The target is a DUF2247 family protein from Bacillaceae.

Target sequence: MKVSLDTFKENGVKYDWKTLYAGLKLDLIKRSDIVNFAVEFLTKHPGANNQNVVQLAWGDDDLDYENLLENILKESFSQDLNFDTEAWQLEKRKWRFAVLTNLKIKYQNNFEELLNRTC

Starting nanobody, numbered sequentially along its chain: QVQLVESGGGSVQAGGSLRLSCAASGTISSLLLMGWFRQAPGKEREGVAALLISSGSAYYADSVKGRFTVSLDNAKNTVYLQMNSLKPEDTALYYCAAIGPPKTKSLGDSGYNYWGQGTQVTVSA

This is the structural model for those sequences.
């Protein structure tokens, strides 16, 4: 199941490169959303020279998206990349919220019907 | 190897319109992005608009949304910036810029690697 970054926008959840990386590690983020985020970043920050961001914006099928995001995080945030640490729990919770939100929307009638039948 | 030449700058009163042109030497389809940037005296350069060449998708800075439109004429290798409802704070030197193929490891630079010389836009109150 892939979840659009629009879920974050529509619910006032802030997201950045860390959020994108968490989404990739969890297999929840759309590649097109990574590409579009990179395009926006390059235009907002033209003096921020980062070849990893440029490669993401090209969006080729054969790119190592995980490695590119890791390089961005190391350079831009000095981020610890151990995804199992508590430093990543906030980003994981954002994706859990997004998944649940999309499941409620997608199956709202079926979810309510199922609850009624299990009474 | 891509050269960008801006034109269409000038002076206009507030509320007026201008259309900037950016002519690219060579085939524009080899570029990833073409964007418009501006720099007012004493301020940092800021992104105004950008166009993803492959799809025609456009990005606009919040300060110009609804007033500026970026477009592409492939036959003329030219990107346009239509600027409507101009305000004095739009006064700046406007640059066309592009991101080309990622083959170039420019000397410590990445991102927008081709720049024009700039064209002045002056909006009087």

Every structure here was computed, and every change in binding is a prediction rather than a measurement.

The first variant, P101L+L107S, was predicted to bind worse than the starting design. Both positions lie in the binder's CDR3, where P101 had grazed the target's W58 and L107 had made no lasting contact. The variant could not be placed reliably on the target. Losing a rigid proline may have loosened the loop, but the two mutations were not separated. The starting design remained the baseline.

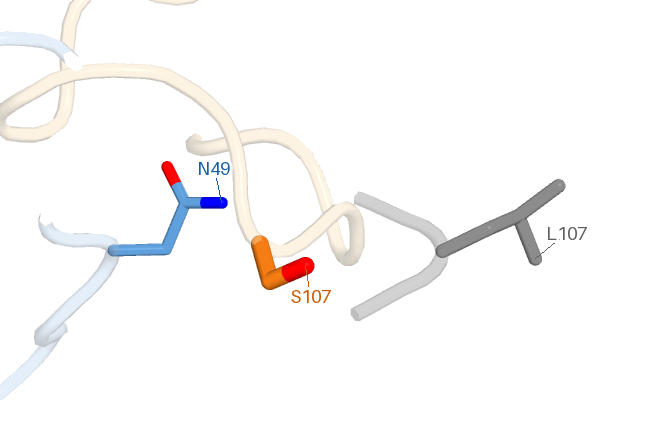
L107S near target N49, with the variant laid onto the earlier pose, the old side chain in gray, the new one in orange and target residues in blue. Throughout, dashed lines are the polar contacts of just the one model drawn; the discussion ignores those that don't recur across predictions.

S106N+Y112W, also in CDR3, outperformed the baseline in silico and replaced it. Position 106 had no regular partner before or after. Y112 had only brushed the target's L42 and P46, whereas tryptophan lay against both and hydrogen-bonded to the backbone of L42. A broad ring with an NH donor suits such a site, making it the likelier contributor, though it was not tested alone. The pose shifted too: the binder's Y59 left target K44 for V39 and a hydrogen bond to N36, while its P102 came off W58.

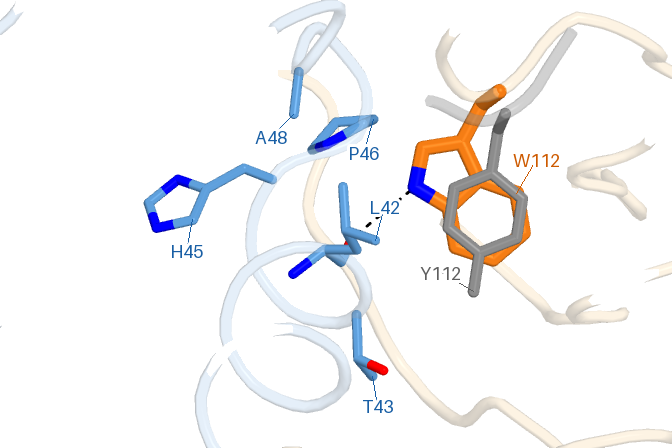
Y112W beside target L42, T43, H45, P46 and A48.

With W112E, predicted binding became far worse. The ring that had covered target L42 and P46 gave way to a small, charged side chain, and no dependable pose emerged. Glutamate probably failed on both fronts, offering little nonpolar surface and no donor for the backbone hydrogen bond. W112 stayed.

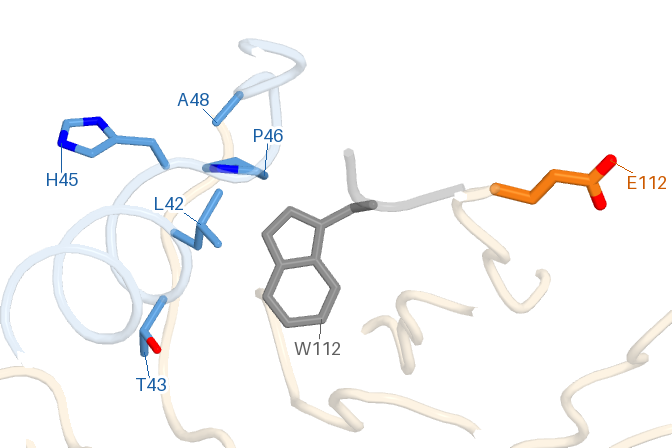
W112E, laid onto the earlier pose, near target L42, P46 and A48.

Next door, G111L underperformed in silico. The glycine had skimmed the target's A48, N49 and V54. Leucine pressed against these, reached N50 and Q51, and formed a backbone hydrogen bond with A48. However, the binder's S110 traded its hydrogen bond to the backbone of N49 for one to P46, and binder R45 and Y59 lost touch with target P46 and E40, respectively. The added bulk seems to have disturbed its surroundings, so glycine was kept.

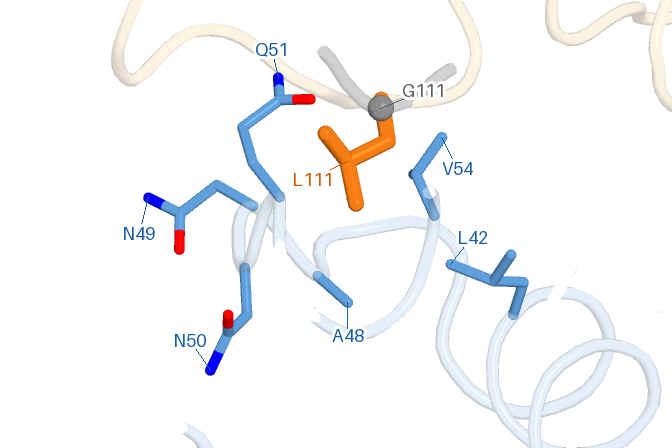
G111L among target A48, N49, N50, Q51 and V54.

L32M+Y59K was predicted to bind far worse and was dropped. In CDR1, L32 had rested on the target's A57 and W58. In CDR2, Y59 had lain across target V39 and E40 and hydrogen-bonded to N36. Both became more flexible side chains, and the complex had no trustworthy pose. Either mutation could have been responsible.

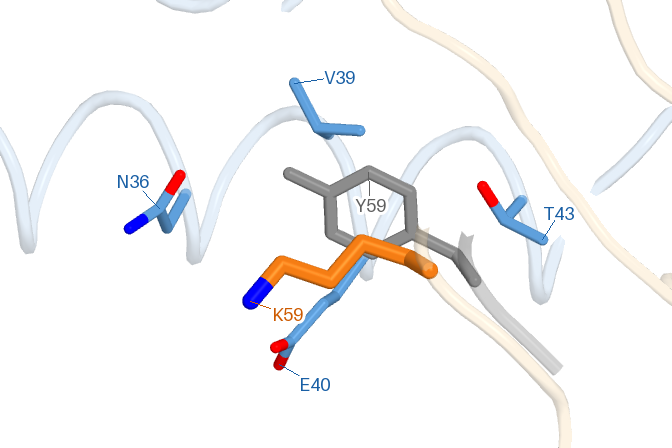
Y59K beside target N36, V39, E40 and T43.

L31I+Y59L likewise fell far below the baseline in silico, again without a credible pose. L31, in CDR1, had made only glancing contact with target W58. Leucine at 59 kept a nonpolar side chain but gave up the ring and its hydroxyl. That made the loss of tyrosine the stronger suspect, although the paired mutation left the question open.

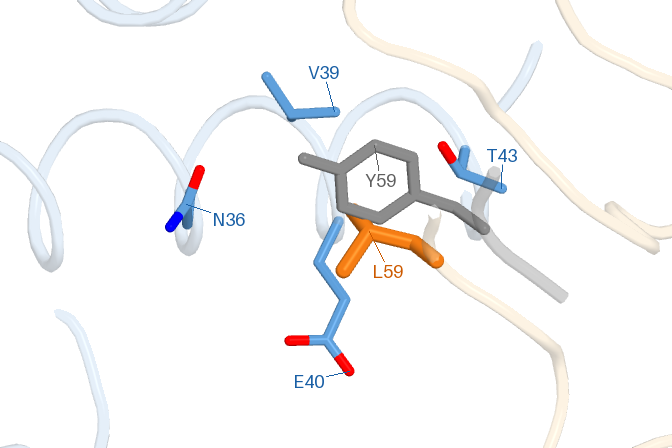
Y59L beside target N36, V39, E40 and T43.

The CDR1 mutation L33D was predicted to bind much worse. Leucine had sat against the target's V39, and with aspartate the binder found no settled position. Burying a charge against valine would be costly, which may explain the result.

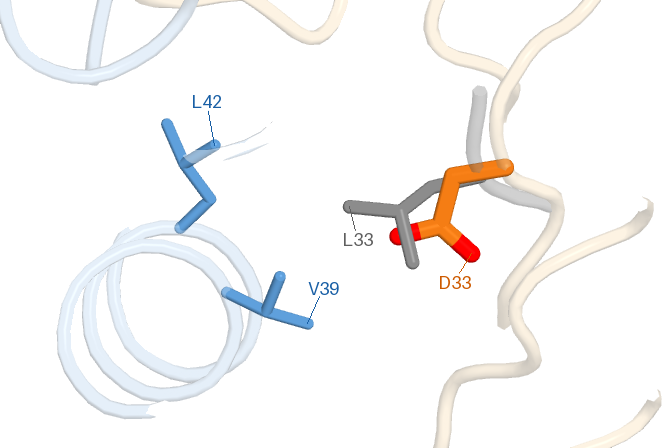
L33D, laid onto the earlier pose, near target V39 and L42.

L33Q also underperformed by a wide margin in silico, with no reliable pose. Glutamine is neutral and close to leucine in size, so charge alone could not explain both results. The patch around target V39 appeared to need a nonpolar partner, and L33 was retained.

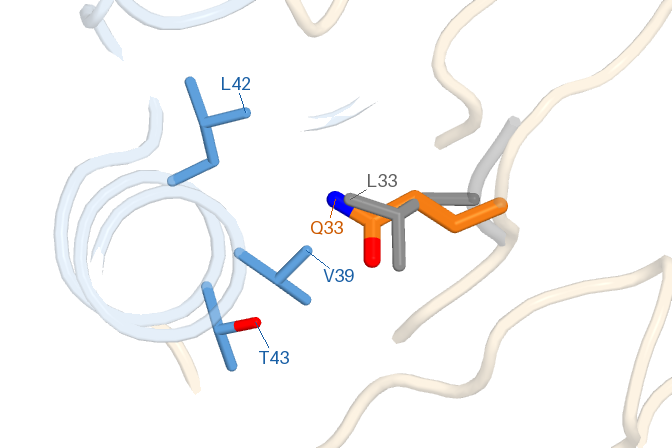
L33Q, laid onto the earlier pose, near target V39, L42 and T43.

Back in CDR3, D109Y was predicted to bind better and became the baseline. Aspartate had had no consistent partner, but tyrosine settled against the target's V54 and W58, plausibly covering exposed hydrophobic surface. Elsewhere, binder F37 met target T43 and binder L52 met V39, while Y59 let go of N36 and V39. The gain came even though the framework's K65 now lay near the target's K9, a pairing of like charges.

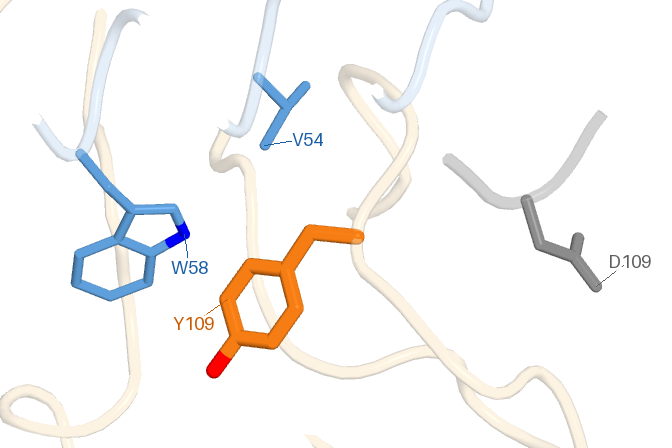
D109Y beside target V54 and W58, with the old binder laid onto the new pose.

Y109S gave a far worse binding prediction. Serine did not reach V54 or W58, or hold any other target residue. The binder also lost the contact between its F37 and target T43, and the backbone hydrogen bond between its S110 and target N50. A hydroxyl without the ring was apparently not enough.

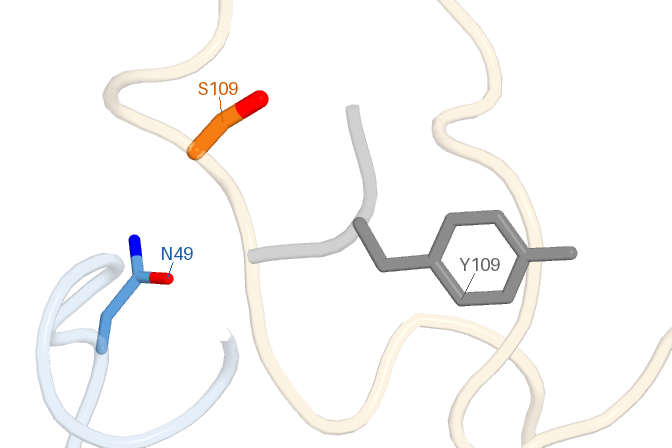
Y109S near target N49, with the old binder laid onto the new pose.

In silico, Y109G greatly underperformed the baseline too. With no side chain to cover target V54 and W58, the position merely grazed N49. Binder Y59 returned to N36 and V39, but binder F37, L52 and S110 lost their links to T43, V39 and the backbone of N50, respectively. The tyrosine at 109 seemed to help seat the wider interface, and it stayed.

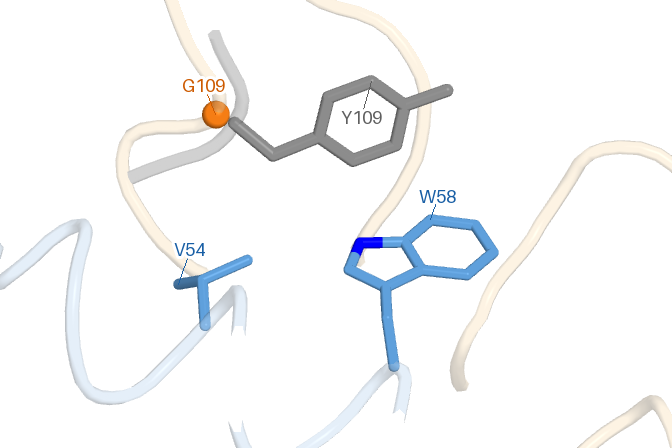
Y109G beside target V54 and W58.

G111L+W112E was predicted to bind far worse and yielded no convincing pose. It put bulk beside target A48 and N49 while removing the tryptophan from L42 and P46. Each mutation had already hurt the prediction alone, and the pair resembled W112E, so neither was adopted.

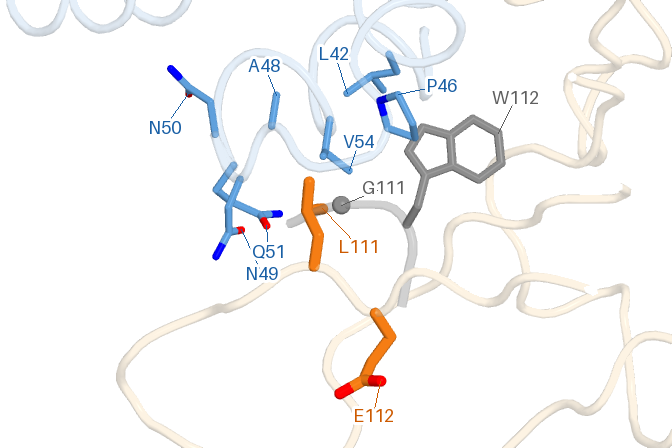
G111L+W112E near target L42, P46, A48, N49 and V54.

For Y109N, predicted binding was again much worse. Asparagine left target V54 and W58 and only brushed Q51. Binder Y59 slid from T43 back to N36 and V39, binder L52 left V39, and the backbone bond from binder S110 to N50 disappeared. Like serine and glycine, asparagine probably lacked the reach and nonpolar area that tyrosine supplied, so the baseline stood.

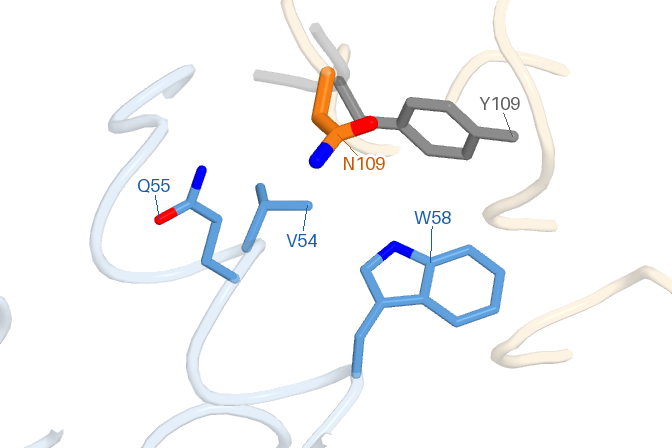
Y109N beside target V54, Q55 and W58.

L32F, in CDR1, outperformed the baseline in silico and was carried forward. Phenylalanine kept leucine's contacts with target A57 and W58 and extended to V54. The binder's P102 also came to rest on Q55 and W58, although its I99 lost L42. The larger, flat ring likely covered this hydrophobic helix face more fully.

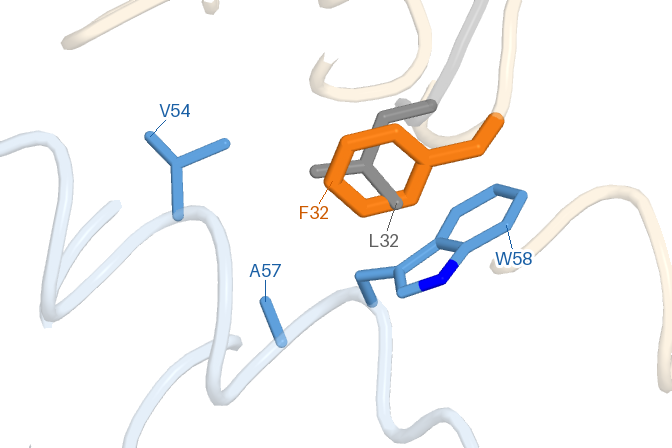
L32F against target V54, A57 and W58.

Y59R was predicted to bind far worse. Tyrosine had by now been lying over target E40 and T43. Arginine left both, touching V39 and hydrogen-bonding to N36 instead, and formed no salt bridge with E40. Binder L52 lost V39, while I99 regained L42. Together with the lysine and leucine variants, this suggested that the site favored an aromatic ring.

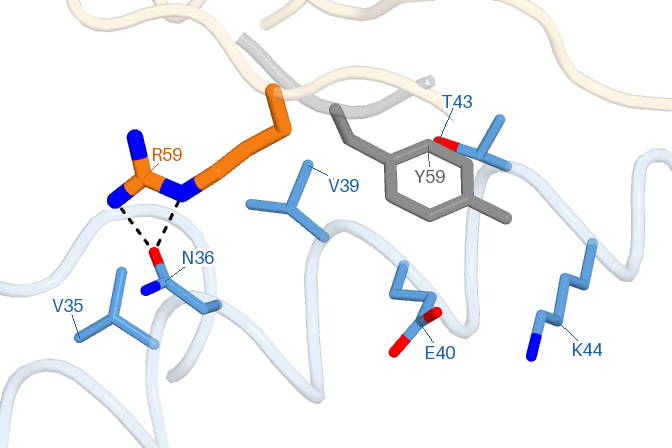
Y59R among target N36, V39, E40 and T43.

The best design overall therefore carried L32F+S106N+D109Y+Y112W. It was predicted to bind far better than the starting nanobody, with a confidently modelled interface.

Final sequence: QVQLVESGGGSVQAGGSLRLSCAASGTISSLFLMGWFRQAPGKEREGVAALLISSGSAYYADSVKGRFTVSLDNAKNTVYLQMNSLKPEDTALYYCAAIGPPKTKNLGYSGWNYWGQGTQVTVSA

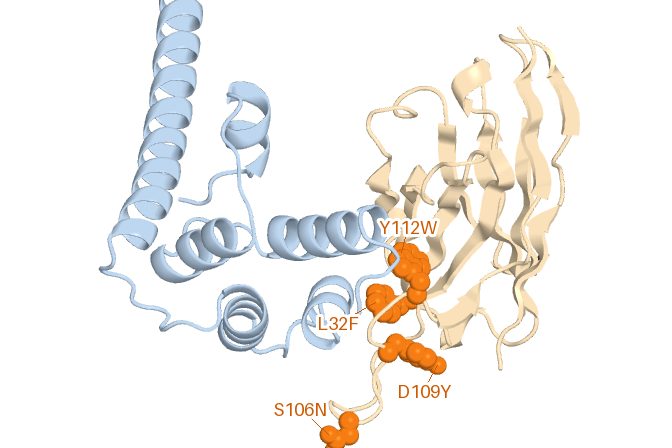
The final complex, with the target in pale blue, the binder in pale orange and side chains that differ from the start as orange spheres.

The predictions favored a binder that covered this target's nonpolar patches with aromatic and aliphatic side chains. On the helix bearing target V54, A57 and W58, that meant phenylalanine at binder position 32, supported by P101 and P102. Tyrosine was also preferred at 109, although its own contacts were not among those that stood out in the final model. Target L42 and P46 suited a tryptophan at 112 that could also hydrogen-bond to the backbone, with framework F37 and W115 adding to the cover of P46. Target V39 called for nonpolar partners, here L33 and L52, and target E40 and T43 for the ring of Y59. Around target N49 to Q51, binder G108 and S110 supplied hydrogen bonds, with glycine favored at 111.

The predictions argued against polar or charged residues at 33, small side chains at 109, glutamate at 112, bulk at 111 and replacing the tyrosine at 59. Nor did they reward new contacts for their own sake, since those made by leucine at 111 and arginine at 59 came at the expense of existing ones.